Designing a nanobody against a Nonomuraea excisionase family DNA binding protein

Target sequence: MTIEKLGDKLFATVPEVSRILRADERTIRKAIGEGQIPATKVGAIHRVPVAWLRGQALLNAPDIEVEVISSAA

Starting nanobody, numbered sequentially like the target rather than by an antibody scheme: QVQLQESGGGLVQAGGSLRLSCAASGSDVSSGIMTWYRQAPGKQREWVATMLISGLVLYASSVEGRFTLSRDNAKNTVYLQMNSLKPEDTAVYYCNLDDRYGDYWGQGTQVTVSS

Backbone model:
């Protein structure tokens, strides 16, 4: 899974982060709890900013690249 | 043509240490996520550690505190320092680079830990 599939989303779920970062969900949740991965928590649900993920997993792939290319095709 | 080449595997006694290397050509090790996996005979491939572009490292719980993943951009190489090795660490270790262009794998290097 590439971060391009998150192009319109502002936040990613832990399973999505796990696929993008290639790390198991238990480790992702631990890193969130330790402050290594930023997340907004609403109840039991963690939401990780997609902007942060772009800096960690995807070089130079702006949102407009995905949407503009799709519209032009 | 991105190529990854693992090295540094071998036979070691329990409690010993090894350092694995993954040298990249055709792409920079800092251009994407660098991940180590391992696979023992008859088992599914297991995630070991992931280095994010920023240099942040995430470890599987089975190796945390014993393994350290580091990156040398000048040599275009990542290293997996494995300390306090156990027989259950015996596996073929694979490195992976996942960048915006593709998903690349090395050939693997065997680590055998005797009791």
């Amino acid at each position: 899974m590439t971060i391009e599939k998150l192009g319109d989303k502002l936040f990613a779920t832990v399973p999505e982060v796990s696929r993008i970062l290639r790390a198991d969900e238990r480790t992702i949740r631990k890193a969130i709890g330790e402050g290594q991965i930023p997340a907004t928590k609403v109840g039991a649900i963690h939401r990780v900013p997609v902007a942060w993920l772009r800096g960690q997993a995807l070089l130079n792939a702006p949102d407009i690249e995905v949407e503009v290319i799709s519209s032009a095709a | 043509q991105v190529q990854l080449q693992e090295s540094g595997g071998g036979l070691v006694q329990a409690g010993g240490s090894l350092r694995l290397s993954c040298a990249a050509s055709g792409s920079d090790v800092s251009s994407g996520i660098m991940t180590w996996y391992r696979q023992a005979p008859g088992k599914q491939r297991e995630w070991v550690a992931t280095m994010l572009i920023s240099g942040l490292v995430l470890y599987a719980s089975s190796v945390e505190g014993r393994f350290t993943l580091s990156r040398d951009n000048a040599k275009n190489t990542v290293y997996l320092q494995m300390n306090s090795l156990k027989p259950e660490d015996t596996a073929v270790y694979y490195c992976n680079l996942d960048d915006r262009y593709g998903d690349y794998w090395g050939q693997g290097t065997q680590v055998t830990v005797s009791s």

All structures and binding changes here are computed predictions, not measurements.

Problem. The binder's Leu52, in CDR2, packs against target Leu21, Trp52 and Gln56. What does Leu52Phe do?

Solution. The variant is predicted to bind far worse, and no reliable pose emerges. The aromatic ring is probably too bulky for this spot. The starting sequence remains the working design.

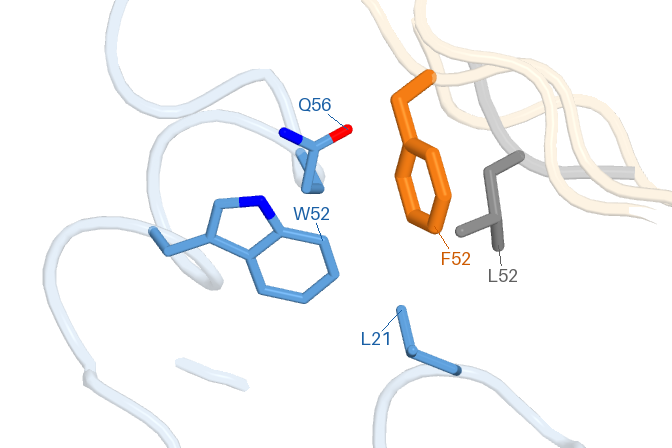
Leu52Phe beside target Leu21, Trp52 and Gln56, with the old side chain gray, the new one orange and target residues blue. In every panel, a dashed line is a polar contact in that particular model; some don't hold up in repeat predictions, and the text doesn't count them.

Problem. In CDR1, Ser30 has no steady contact and Thr35 rests against target Arg22. Thr50, in CDR2, hydrogen-bonds to the backbone of target Leu21 and Arg22. How does Ser30Leu/Thr35Trp/Thr50Gln fare?

Solution. It ranks far worse, cannot be placed with confidence and is dropped. Larger side chains may crowd target Arg22, but no single change can be blamed.

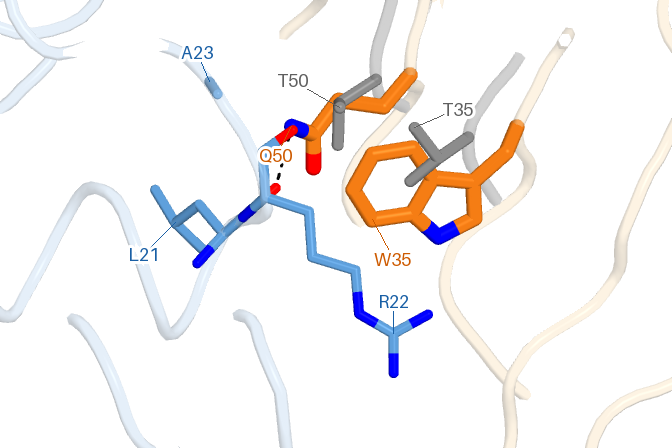
Thr35Trp and Thr50Gln near target Leu21, Arg22 and Ala23.

Problem. Arg100, in CDR3, lies against target Asn60 and hydrogen-bonds to its backbone. What follows from Arg100Ser?

Solution. Predicted affinity is about the same, so Arg100 stays. Serine touches target Leu58 instead, which suggests that the hydrogen bond is dispensable.

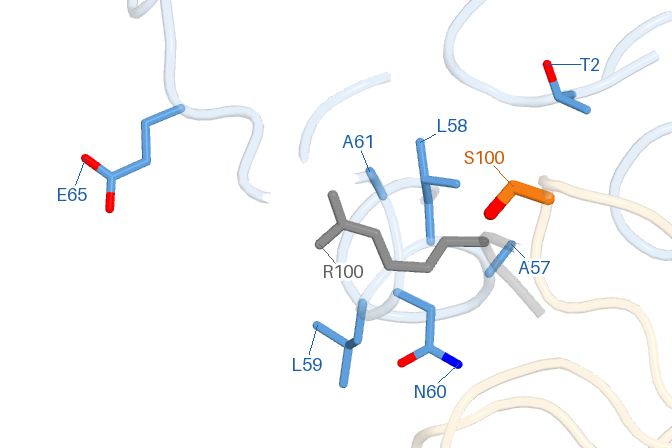
Arg100Ser with target Leu58, Leu59, Asn60 and Ala61.

Problem. Gly32 in CDR1 and Asp99 in CDR3 make no steady contacts, while Leu56 in CDR2 touches target Gln36. What is the effect of Gly32Arg/Leu56Met/Asp99Glu?

Solution. The variant is predicted to bind better and becomes the working design. Arg32 reaches target Leu59, Met56 keeps the Gln36 contact, and Glu99 still has no steady partner. Binder Asp103 also packs against target Arg22. The added packing may help, though the three changes cannot be credited separately.

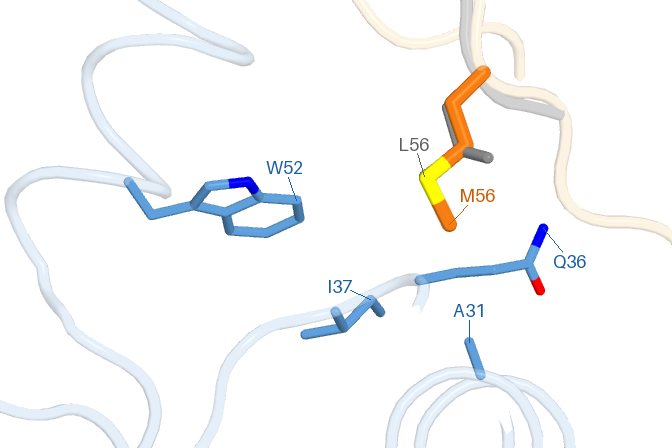
Leu56Met near target Ala31, Gln36, Ile37 and Trp52.

Problem. The binder's Leu58, in CDR2, sits against target Leu21, Ala23 and Thr27. How does Leu58Ile compare?

Solution. It ranks far worse, with no dependable pose, and leucine is kept. Isoleucine is equally large and hydrophobic but branches closer to the backbone, so shape seems to matter here.

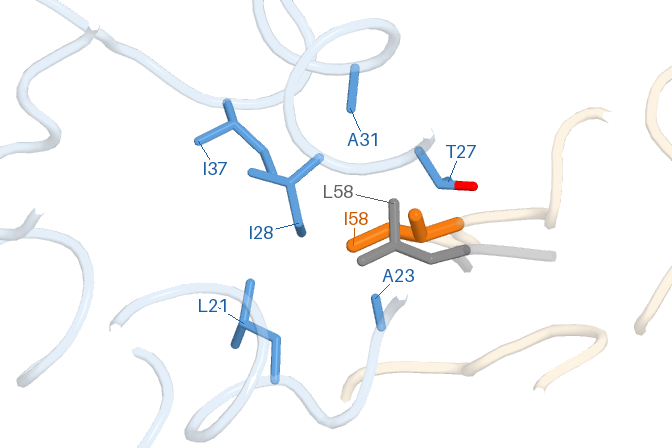
Leu58Ile among target Leu21, Ala23, Thr27 and Ile28.

Problem. Asp98, in CDR3, forms a salt bridge with target Arg22. What happens with Asp98Leu?

Solution. Predicted affinity decreases, and Asp98 stays. Leucine packs against Arg22 but cannot pair with its charge, and the arginine also loses its hydrogen bond with framework Tyr37 and its packing with Asp103. These losses likely outweigh a new contact between Met56 and target Trp52.

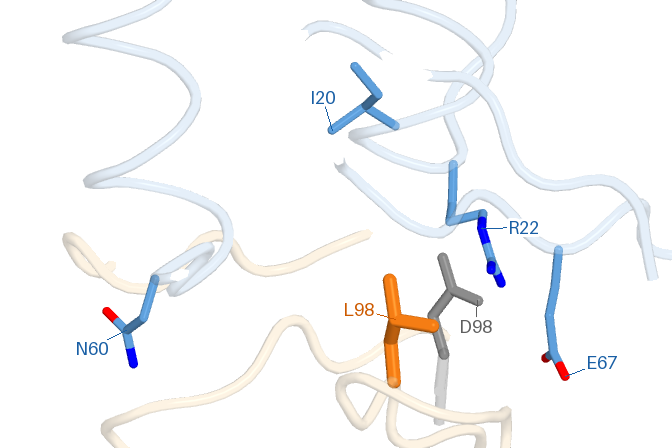
Asp98Leu with target Ile20, Arg22 and Asn60.

Problem. In the working design, Leu52 touches target Leu21 and Gln56. What does Leu52Tyr do?

Solution. This change is predicted to destabilize the complex greatly and is discarded. Tyrosine keeps both contacts and hydrogen-bonds to the Leu21 backbone, but the pose shifts. Despite some new CDR2 contacts, framework Tyr37 and Trp47 lose their hydrogen bonds to target Arg22, Ile33 leaves target Leu21, and binder Glu64 nears the like-charged target Glu34. As with phenylalanine, the ring seems too large.

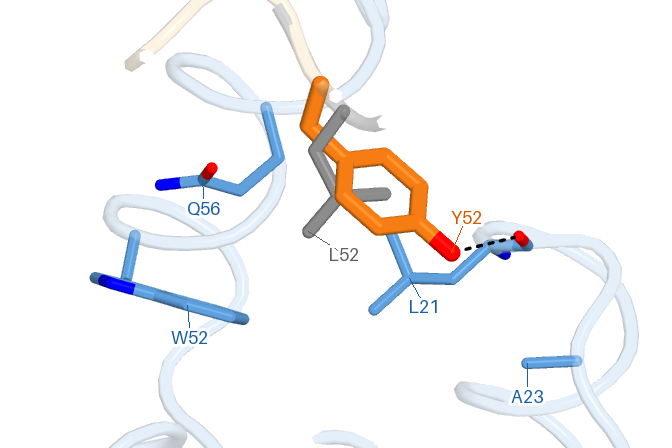
Leu52Tyr beside target Leu21, Ala23, Trp52 and Gln56.

Problem. Starting from that same leucine against target Leu21 and Gln56, how does Leu52Thr fare?

Solution. It ranks better and joins the working design. Threonine gives up Leu21 but both touches and hydrogen-bonds to Gln56. Met56 gains target Trp52, the Val57 backbone bonds to target Gln36, and Asp98 replaces Asp103 in packing against target Arg22. A small polar residue plausibly lets CDR2 settle where rings do not fit.

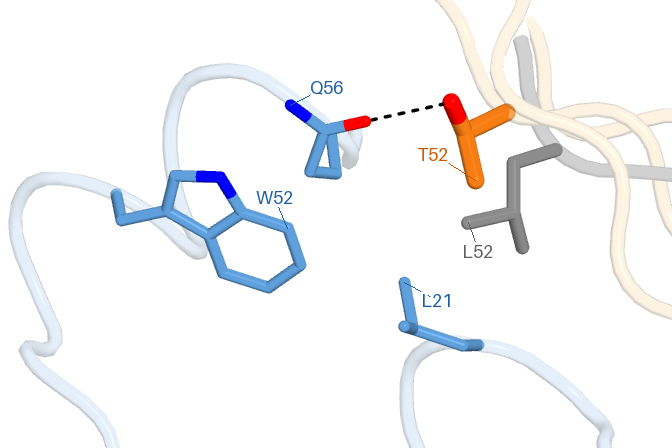
Leu52Thr with target Leu21, Trp52 and Gln56.

Problem. Ile53, in CDR2, shares a backbone-to-backbone hydrogen bond with target Gln56 and packs along target Gln56, Ala57 and Leu58. What comes of Ile53Lys?

Solution. The ranking hardly moves, so isoleucine remains. Lysine lies against target Gly55 and Gln56 and preserves the backbone bond, which may matter more than the side chain.

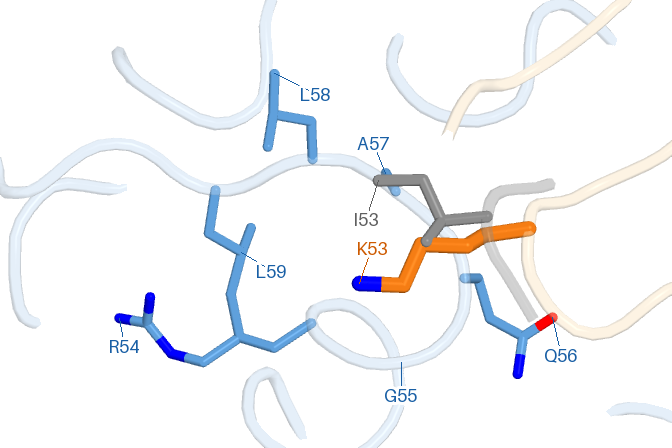
Ile53Lys along target Gly55, Gln56, Ala57 and Leu58.

Problem. Tyr104, in CDR3, has no steady contact with the target. What does Tyr104Trp do?

Solution. It is expected neither to help nor to hurt, and is not adopted. Tryptophan finds no steady partner either, and the small contact shifts elsewhere appear to matter little.

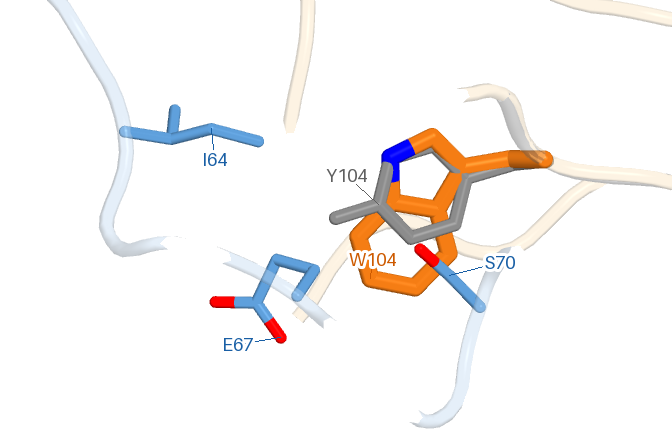
Tyr104Trp with target Ile64, Glu67 and Ser70, the old binder laid onto the new pose.

Problem. Ile33, in CDR1, packs against target Leu21 and Ala57. How does Ile33Leu compare?

Solution. Predicted affinity increases, and the working design takes Leu33. Leucine keeps both contacts and adds target Arg22, against which Thr35 now packs too. Moving the branch outward probably gives a closer hydrophobic fit.

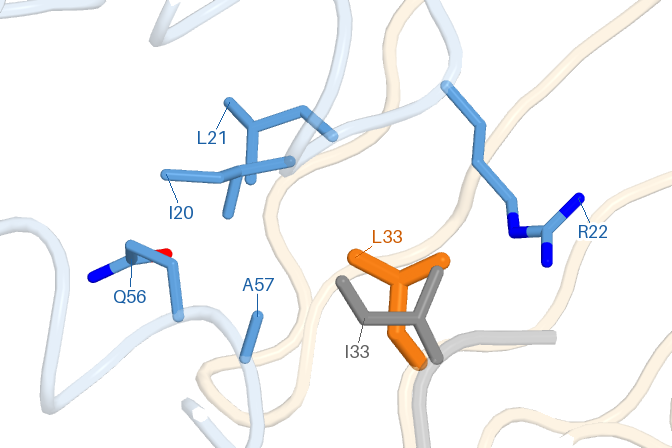
Ile33Leu beside target Leu21, Arg22 and Ala57.

Problem. Ile53 holds the backbone bond to target Gln56, Met56 touches target Gln36 and Trp52, and binder Leu58 covers target Leu21, Ala23 and Thr27. What is the effect of Ile53Pro/Met56Leu/Leu58Asn?

Solution. The variant is predicted to bind far worse, yields no trustworthy pose and is set aside. Proline lacks a backbone NH to donate, and asparagine puts a polar group on a largely hydrophobic patch. Either could contribute, but the effects are not separated.

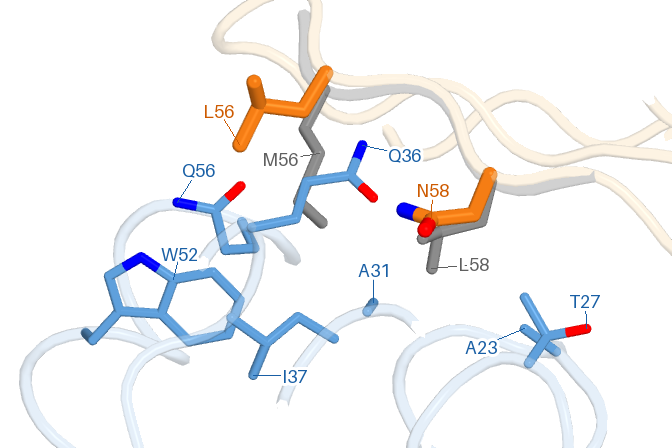
Met56Leu and Leu58Asn near target Ala23, Thr27, Gln36 and Trp52, the variant laid onto the earlier design's pose.

Problem. Asn96, in CDR3, only grazes target Arg22. What happens with Asn96Trp?

Solution. It ranks far worse, and Asn96 stays. Tryptophan packs against Arg22, but the arginine loses its packing with Thr35 and Asp98 and its hydrogen bond with Tyr37. The large ring apparently disrupts several contacts to make one.

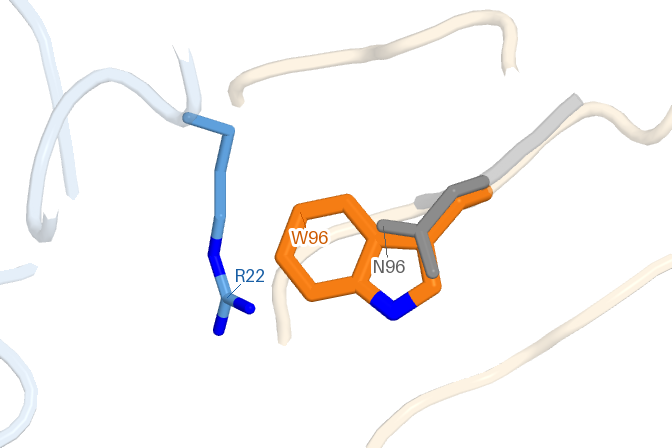
Asn96Trp next to target Arg22.

Problem. Arg100 now just brushes the target loop from Leu58 to Ala61. What does Arg100Tyr do?

Solution. Predicted binding is essentially unchanged, so arginine remains. Tyrosine touches target Leu58, as serine does. Such different side chains ranking alike suggests that this position contributes little.

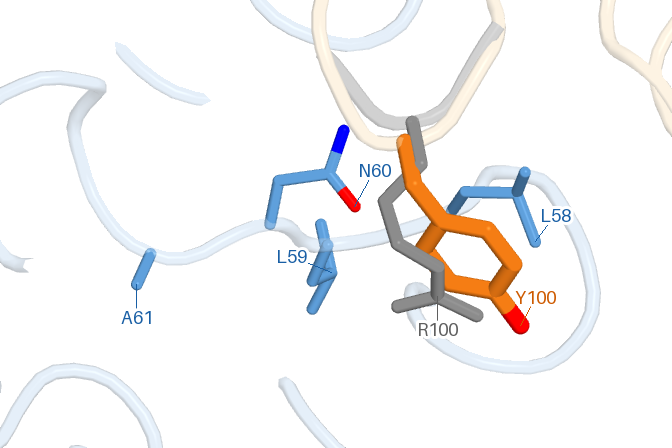
Arg100Tyr with target Leu58, Leu59, Asn60 and Ala61.

Problem. Thr35 packs against target Arg22. How does Thr35Ile fare?

Solution. The change is expected to hurt and is not kept. Isoleucine still touches Arg22, but Leu33 no longer does, and the Tyr37 hydrogen bond disappears. A larger, nonpolar side chain may nudge the arginine out of place.

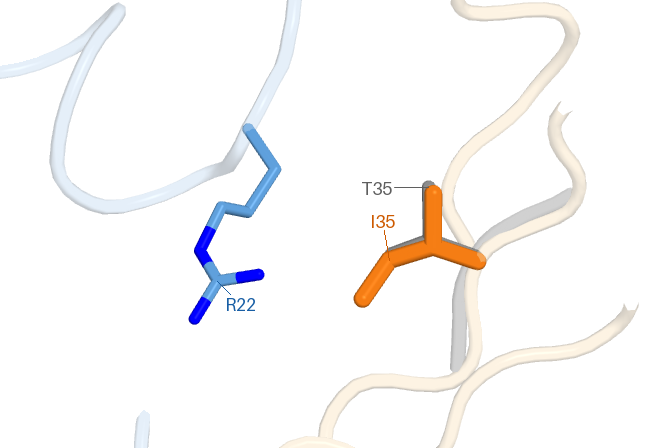
Thr35Ile next to target Arg22.

Problem. Binder Leu58 still rests on target Leu21, Ala23 and Thr27. What follows from Leu58Gln?

Solution. The variant ranks far worse and has no convincing pose, so leucine stays. Together with the isoleucine result, this suggests that the patch needs both leucine's hydrophobicity and its shape.

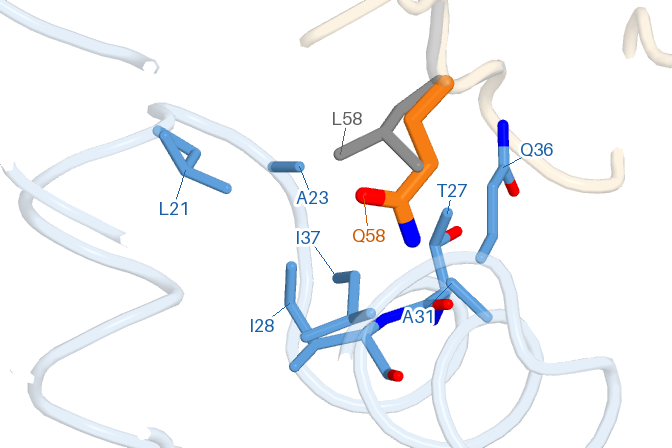
Leu58Gln among target Leu21, Ala23 and Thr27, the variant laid onto the earlier design's pose.

Problem. Tyr101, in CDR3, makes only glancing contact with target Asn60 and Ala61. What does Tyr101Lys do?

Solution. It ranks about the same and is not adopted. Lysine has no steady contact, and there was probably little to lose.

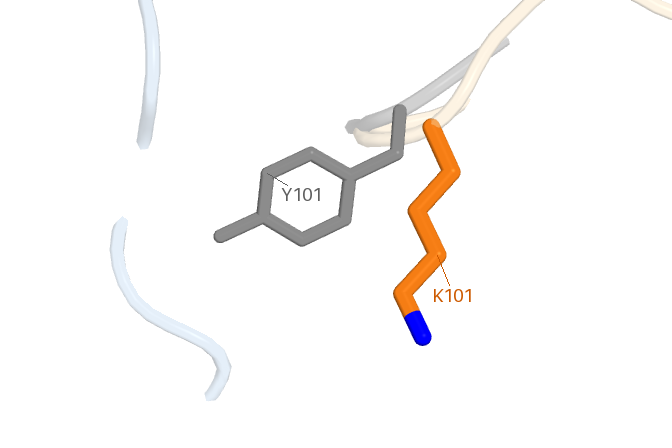
Tyr101Lys, the old binder laid onto the new pose, with no target residue close enough to be drawn.

The best design carries Gly32Arg/Ile33Leu/Leu52Thr/Leu56Met/Asp99Glu. It ranks far better than the start, and its interface is predicted with confidence.

Final sequence: QVQLQESGGGLVQAGGSLRLSCAASGSDVSSRLMTWYRQAPGKQREWVATMTISGMVLYASSVEGRFTLSRDNAKNTVYLQMNSLKPEDTAVYYCNLDERYGDYWGQGTQVTVSS

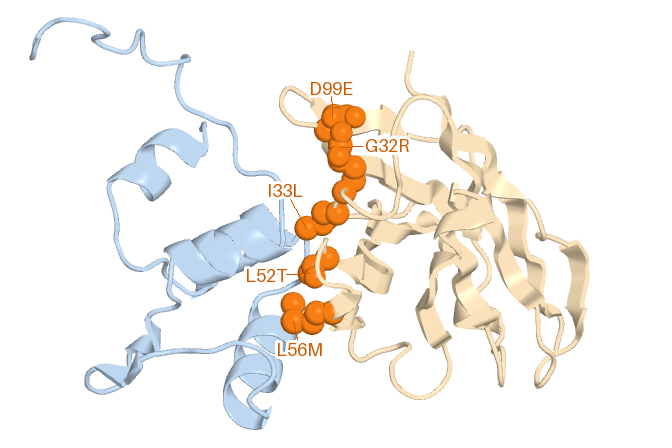
The whole final complex, with the target pale blue, the binder pale orange and side chains that differ from the start as orange spheres.

The predictions favor a binder that closely surrounds target Arg22. Asp98 and Asp103 supply negative charge, Tyr37 hydrogen-bonds to the arginine, Trp47 bonds to its backbone, and Leu33 and Thr35 pack against it. Every variant seen to lose the Tyr37 bond ranks worse.

Beside the arginine, they favor leucine at binder position 58 for target Leu21, Ala23 and Thr27, and leucine at 33 for target Leu21 and Ala57. Target Gln56 suits small polar partners, Thr52 and Ser54, along with the backbone of residue 53. In the final model, Thr50 also bonds to the target Leu21 backbone, Met56 covers target Gln36 and Trp52, and Glu64 pairs with target Lys30.

The predictions argue against aromatic rings at binder position 52, added bulk at 35 or 96, removing the charge at 98, and reshaping or adding polarity at 58. Positions 100, 101 and 104 tolerate the changes tried, without predicted gain.